# Designing a minibinder for the strand surface of a LytTR-type domain

The binder covered a patch of β-strands and connecting loops on an HTH LytTR-type domain-containing protein from Bacteroides. On this surface the target offered a tyrosine, a methionine and a histidine to pack against, two neighbouring lysines, and several backbone groups free to form hydrogen bonds. All structures and binding effects described here were inferred by computation, and none was measured.

Target sequence: MKENSIKPYCYCGESESSLVDNAIFVYFGDEYRRVLLDEILWLEASGSYCVLCMENGAEITVSYPLDRIFNNDLPRGKFQRIHRSYAINVFKVTGFAGNYVHIGKKMLPVSESHKKNFLACFHKIYSKRALGK

Starting binder, a helical design of 92 residues: QPPSPAELERMLRNLESNHRMFVEGLAEEVENGGRYLKPLGDLFRAALREIDREAAGSPEVHAYVERLEREGARALEDAERRAAELERERQQ

Predicted structure:
């Protein structure tokens, strides 16, 4: 059974939070299973499928492309596209340098076309070393 | 407690993936002037240390981390030399 995405009811900022808190339901293993958004580190494109890469190391395959899941099933402000193949949970980023980001135990690339929007997600404290030589 | 076989496989996959991303990142950064070469090295080492810490003293993971640290340090030095060579060529 490969039907593995449902749209969370009243998820996108409406006032029915008691029905769906910070989770989505994903179909796999012959049932819908609850997946907490705060436990997703990043999403990865795999052809026509999308893989949810979880904080505990699990990988959950969803039968929709990354663009569709990102645009339709995830809240704005928590996840950010960084590459044609990746979207990340911005609250799980632990560092970044150049065109690369560290999230969980993974380095992921940030494409040039996504870099401005990625950097805008973060406050950066002024660094004398970054300005001087 | 040693990691399960599945956990070990995941840790080794993450080490390989991070190393590949690092090597690709060095090559890109050399072409872009080299400003971020050292920060990329720091990022790579941080990712390696996270996996080593998760492995809770597994000798297999630790040995692989040490090898990747050495290979990474060499790759960084080589990238810094290449970036310096490109900078000299542009100033001629």
């Amino acid at each position: 059974m490969k039907e593995n995405s449902i749209k969370p009811y009243c998820y996108c900022g409406e006032s029915e939070s008691s029905l769906v808190d910070n989770a989505i339901f994903v179909y796999f293993g012959d049932e819908y299973r609850r997946v907490l958004l705060d436990e997703i580190l990043w999403l990865e494109a795999s052809g026509s499928y999308c893989v949810l890469c979880m904080e505990n190391g699990a990988e959950i395959t969803v039968s929709y492309p990354l663009d569709r899941i990102f645009n339709n099933d995830l809240p704005r402000g928590k996840f950010q596209r960084i590459h044609r193949s990746y979207a990340i949970n911005v609250f799980k980023v632990t560092g970044f340098a150049g065109n690369y980001v560290h999230i969980g135990k993974k380095m992921l690339p940030v494409s040039e076309s996504h870099k401005k929007n990625f950097l805008a997600c973060f406050h950066k404290i002024y660094s004398k070393r970054a300005l001087g030589k | 407690q040693p990691p399960s076989p599945a956990e070990l496989e995941r840790m080794l996959r993450n080490l390989e993936s991070n190393h590949r991303m690092f090597v690709e990142g060095l090559a890109e950064e050399v072409e872009n002037g080299g400003r971020y070469l050292k920060p990329l090295g720091d990022l790579f080492r941080a990712a390696l240390r996270e996996i080593d810490r998760e492995a809770a003293g597994s000798p297999e993971v630790h040995a692989y981390v040490e090898r990747l640290e050495r290979e990474g340090a060499r790759a960084l030095e080589d990238a810094e030399r290449r970036a310096a060579e490109l900078e000299r060529e542009r100033q001629q």

In the starting model, the binder's first helix placed Asn14, Asn18 and Met21 along the target segment from Lys105 to Pro109, while Gly25 and Glu28 formed hydrogen bonds with target Tyr100. From the second helix, Leu40, Leu43 and Phe44 made a hydrophobic face against the strands, and Ile51 and Glu54 met target Lys105. Each step mutated the best binder so far, called the reference, and was compared with it.

## Step 1: F44M and E50Q

What F44M and E50Q did to predicted binding was weaken it. In the second helix, Phe44 had rested on target Met107, while Glu50 only grazed target His102, Gly104 and Lys105. The variant could not be placed reliably on the target. Trading a rigid ring for a flexible chain may have loosened the packing, but neither mutation was tested alone.

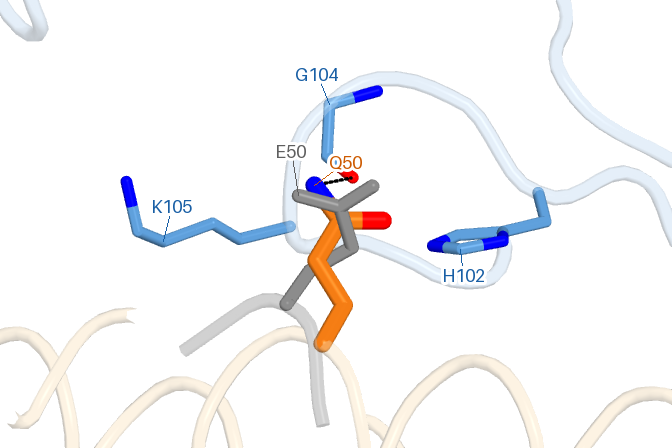
E50Q beside target His102, Gly104 and Lys105, with the old side chain in gray, the new one in orange and target residues in blue. These views use one predicted model apiece and draw its polar contacts as dashes; only those that persist from model to model count as bonds in the text.

## Step 2: N18D and E50S

The variant with N18D and E50S was modelled as a compromised binder. Asn18, in the first helix, had hydrogen-bonded to the backbone of target Lys105 and Mets107's neighbourhood was also covered by its packing against Lys106 and Met107. Aspartate has a similar shape but lacks the amide's hydrogen-bond donor, so it plausibly suited that backbone less well. No dependable complex emerged, and Ser50 may have shared the blame.

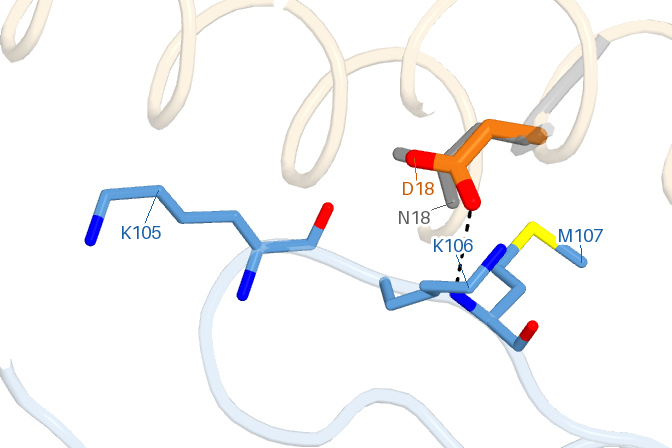
N18D with target Lys105, Lys106 and Met107.

## Step 3: G25W and E50R

With G25W and E50R, predicted binding went down sharply. Gly25 had brought the first helix close enough for its backbone to hydrogen-bond with target Tyr100, which probably left no room for tryptophan. Arg50 would also have put a positive charge near target Lys105. Both explanations were tentative, since the variant's position on the target was uncertain.

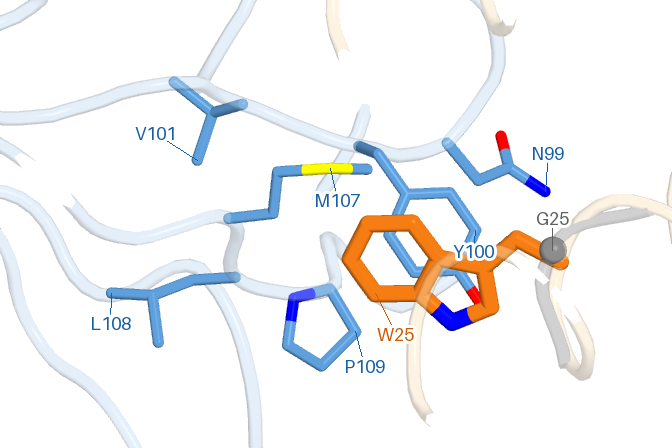
G25W laid onto the earlier design's pose, near target Tyr100, Met107 and Pro109.

## Step 4: A46R and A47S

Once A46R and A47S were made, the modelled interaction with the target was strengthened. The two alanines of the second helix had scarcely reached target His102, and Ala47 also brushed target Met107. Arg46 now formed a hydrogen bond to the backbone of target Thr94, and Ser47 settled against Met107. Elsewhere, binder Asn14 went from hydrogen-bonding with target Lys106 to packing against it.

Arginine's length and donor groups suit an exposed backbone that alanine cannot reach, although the gain could only be credited to the pair. Both mutations were carried forward in the new reference.

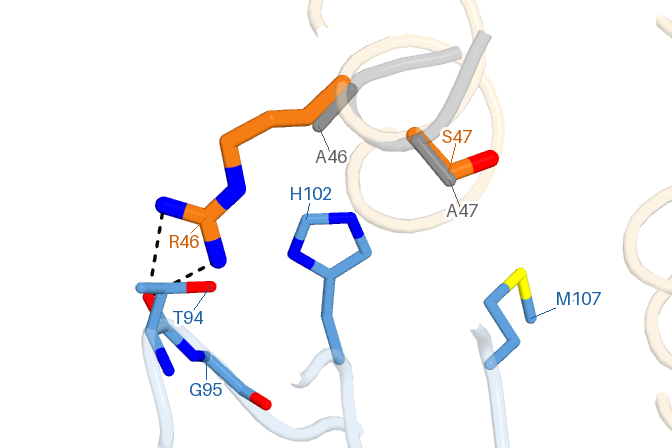
A46R and A47S with target Thr94, Gly95, His102 and Met107.

## Step 5: G25A

The predicted effect of G25A was to weaken binding. In the reference, Gly25 made only glancing contact with target Tyr100. Ala25 packed against that tyrosine, but binder Ser47 lost its contact with target Met107. Even a methyl group may have been enough to shift how the helices sat, a reading consistent with the tryptophan variant in step 3.

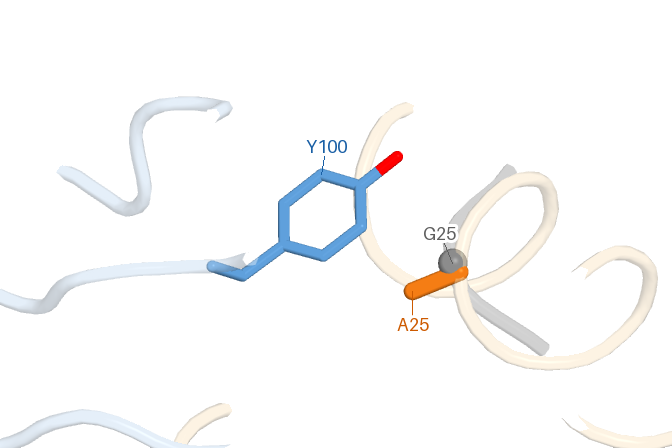
G25A next to target Tyr100.

## Step 6: N14S

Variant N14S behaved in the prediction as a severely compromised binder. Both asparagine and serine lay against target Lys106 from the first helix. Binder Glu50 lost the packing it had in the reference against target Lys105, while binder Glu54 gained a salt bridge to that lysine and Gly25 regained its backbone hydrogen bond to target Tyr100. These contacts did not explain so large a loss.

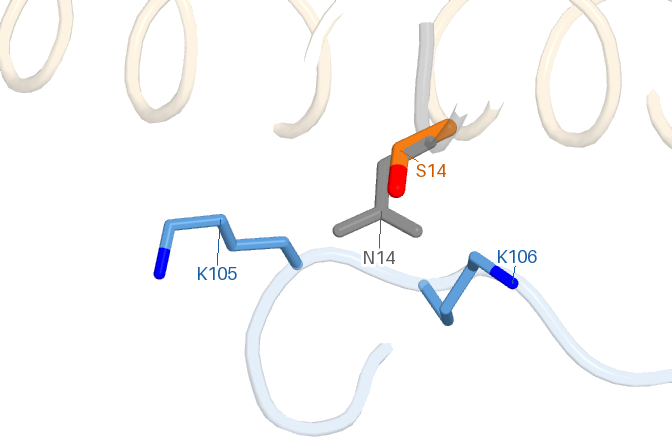
N14S with target Lys105 and Lys106.

## Step 7: S47L

What happened to computed binding with S47L was that it went down. Where Ser47 had packed only against target Met107, leucine also reached His102, Lys105 and Lys106. New hydrogen bonds joined binder Ser17 to target Lys106 and binder Glu50 to target His102. In the first helix, however, Arg10 lost its packing against target Gly57, and Asn18 against target Met107. The larger side chain may have made its contacts by crowding the neighbouring helix.

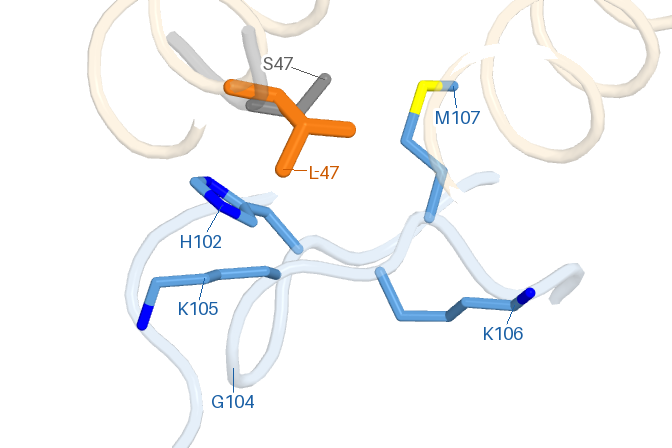
S47L among target His102, Gly104, Lys105, Lys106 and Met107.

## Step 8: R46Y and E50W

Once R46Y and E50W were introduced, the predicted interaction was badly undermined. The mutations removed the arginine that bonded to the backbone of target Thr94 and the glutamate that lay against target Lys105. Two bulky aromatics were probably poor substitutes for flexible, charged side chains beside these polar groups, but there was no trustworthy arrangement of the complex to check this against.

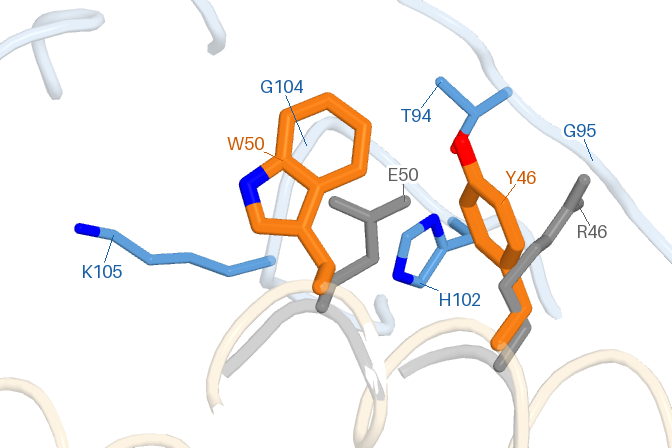
R46Y and E50W with target Thr94, His102 and Lys105.

## Step 9: R46A and E80L

What R46A and E80L did to modelled binding was weaken it greatly. Ala46 kept no stable contact, so the hydrogen bond to target Thr94 disappeared, and binder Arg10 also came away from target Gly57. Position 80, in the third helix, had no lasting contact as either residue. Losing Arg46 was the likelier cause, though Leu80 could have affected the binder's own fold.

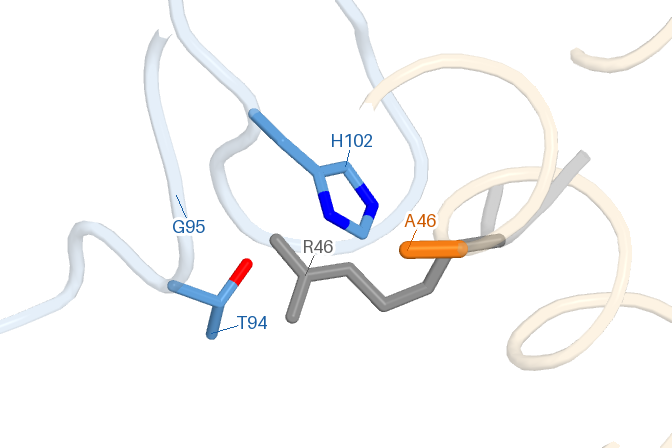
R46A with target Thr94, Gly95 and His102.

## Step 10: N18W and S47L

The variant carrying N18W and S47L was predicted to be a far poorer binder, and its binding mode was unresolved. Tryptophan replaced the small amide that bonded to the backbone of target Lys105 and Met107, while leucine added bulk beside the same methionine. S47L alone had cost less in step 7, which suggested that replacing Asn18 did further harm.

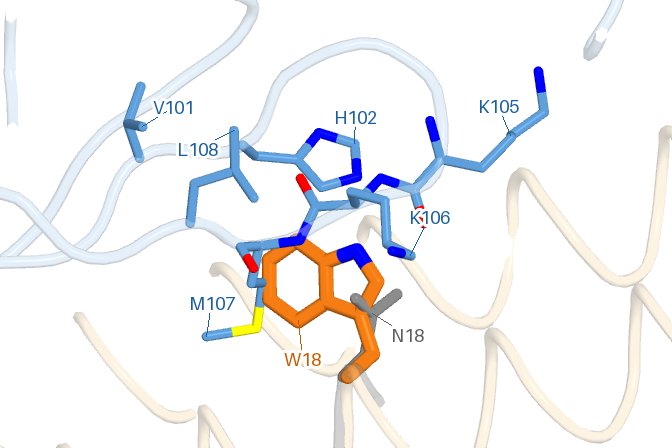
N18W laid onto the earlier design's pose, near target His102, Lys105, Lys106 and Met107.

## Step 11: R10M and L40M

With R10M and L40M, predicted binding stayed about level. In the first helix, Met10 only skimmed target Gly57, where arginine had packed. In the second, Met40 kept leucine's contact with target Tyr100 and added Ala97 and Gly98. Binder Phe22 also reached Tyr100, Leu43 replaced Phe44 against target Met107, and binder Glu28 came near the like charge of target Glu112. Gains and losses may have cancelled, and the reference was unchanged.

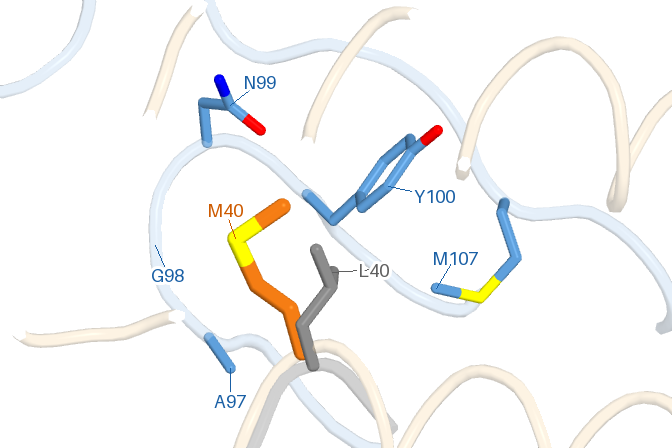
L40M with target Ala97, Gly98 and Tyr100.

## Step 12: E24L and L43Q

Once E24L and L43Q were made, the computed interaction was severely undermined, with no convincing placement of the binder. Glu24, in the first helix, had hardly touched target Tyr100. Leu43, by contrast, had lain across target Gly95, Phe96, Tyr100, Val101 and His102. Putting a polar amide into this largely nonpolar contact was the probable cause, although L43Q was not tested alone.

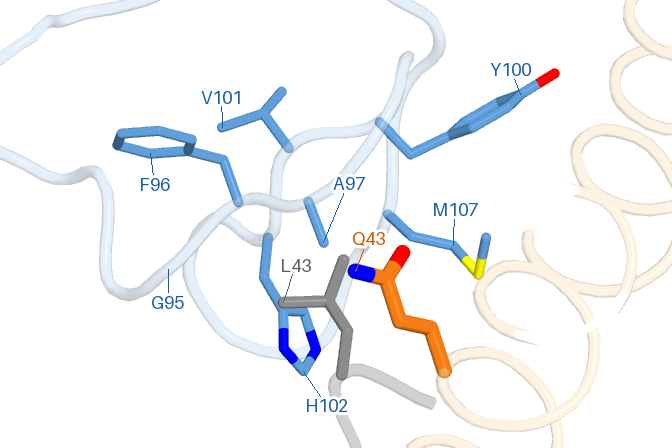
L43Q among target Gly95, Phe96, Tyr100, Val101 and His102.

## Step 13: E24V

What E24V did to predicted binding was leave it much as it was. Valine, like glutamate, sat at the fringe of target Tyr100, and the mutation was not kept. This tolerance of a hydrophobic residue at position 24 pointed further to Gln43 as the problem in step 12.

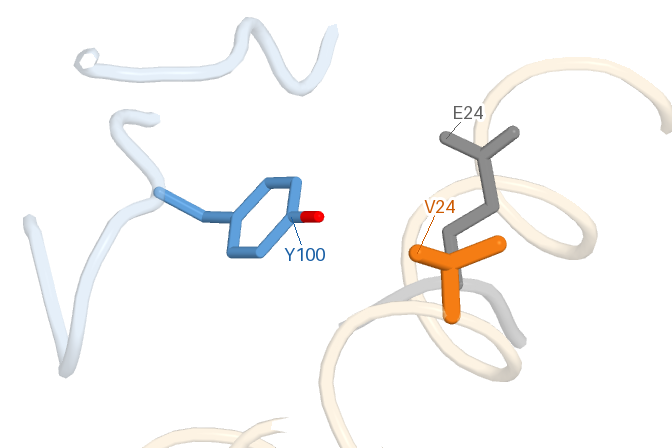
E24V near target Tyr100.

## Step 14: Y36F

Variant Y36F was modelled as a binder roughly equivalent to the reference and was not adopted. From the loop between the first two helices, either ring rested on target Gly98. The tyrosine hydroxyl therefore appeared to contribute little.

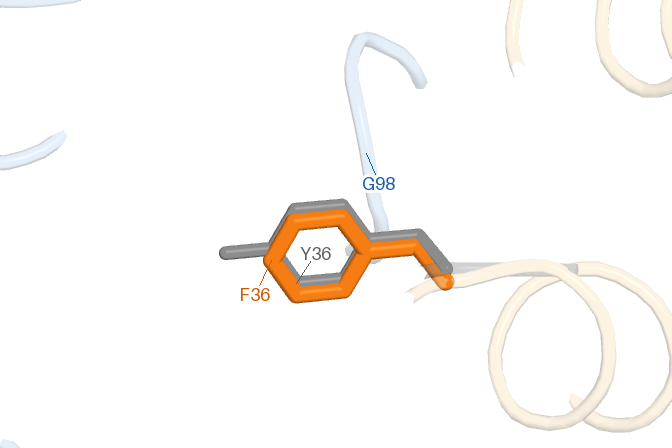
Y36F beside target Gly98.

## Step 15: Y36E

What happened to predicted binding with Y36E was that it went up by a wide margin. Glu36 kept the packing against target Gly98 and added a hydrogen bond to its backbone. Binder Leu43 gained contact with target Ala97, while binder Arg10 left target Gly57.

Glycine leaves its backbone accessible, and a carboxylate is a good acceptor for a backbone NH. Neither aromatic residue had made this bond, which plausibly explained the difference. The variant became the reference.

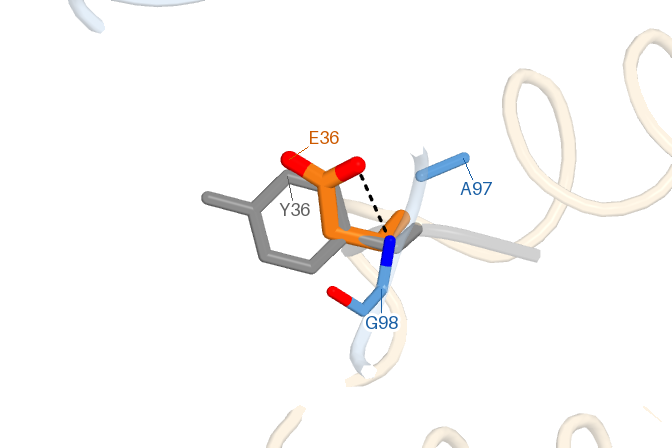
Y36E with target Ala97 and Gly98.

## Step 16: L40A

Once L40A was made, the modelled interaction was preserved at about the level of the reference. Leu40 had touched target Ala97 and Tyr100, whereas alanine reached only the tyrosine. Binder Met21 lost its packing against Tyr100, Glu28 its hydrogen bond to that residue, and Leu43 its contact with Ala97. Binder Phe22 seemed to compensate, packing against target Tyr100 and Met107 and bonding to the tyrosine through its own backbone. The mutation was not kept.

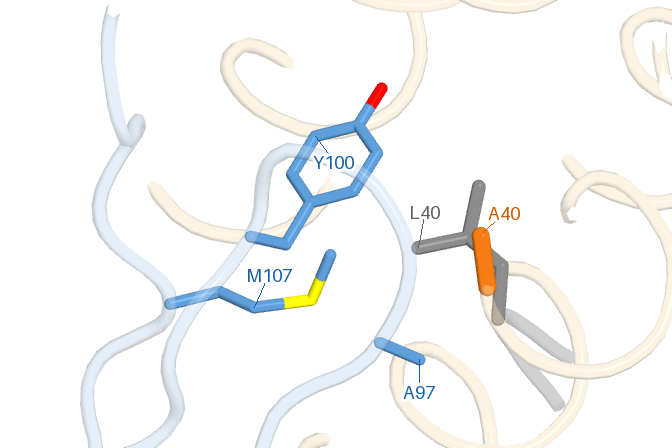
L40A with target Ala97, Tyr100 and Met107.

## The resulting design

The best design was the reference from step 15, carrying Y36E, A46R and A47S. It was predicted to bind far better than the starting design, and its interface was modelled with confidence.

Final binder: QPPSPAELERMLRNLESNHRMFVEGLAEEVENGGRELKPLGDLFRRSLREIDREAAGSPEVHAYVERLEREGARALEDAERRAAELERERQQ

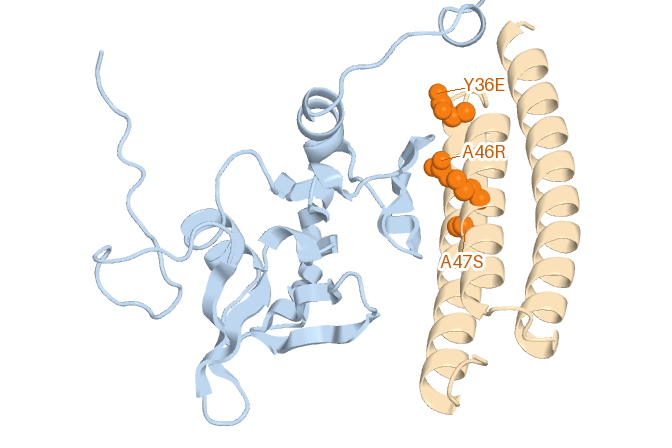
The whole final complex, with the target in pale blue, the binder in pale orange and the side chains that differ from the start as orange spheres.

## What this target wanted from a binder

The predictions favored a hydrophobic centre surrounded by polar side chains that reached the target's backbone. In the centre, binder Leu43 spanned the strands, Met21 lay on target Tyr100, Met107 and Pro109, and Phe44 met Met107. Around it, binder Asn18 bonded to the backbone of target Lys105 and Met107, Glu36 to that of Gly98, and Arg46 to that of Thr94. Asparagine was also strongly preferred to serine at binder position 14, for reasons the contacts left open.

Where the helices ran close to the target, the predictions favored small residues, with glycine at binder position 25 and serine at 47. The changes to avoid were extra bulk at those sites and, on the evidence of paired mutations, a polar residue at 43 or the replacement of Asn18, Arg46 and possibly Phe44. Binder positions 10, 24 and 40 accepted substitutions without predicted benefit. Added packing alone did not improve modelled binding, whereas both improvements came with a new hydrogen bond to the target's backbone.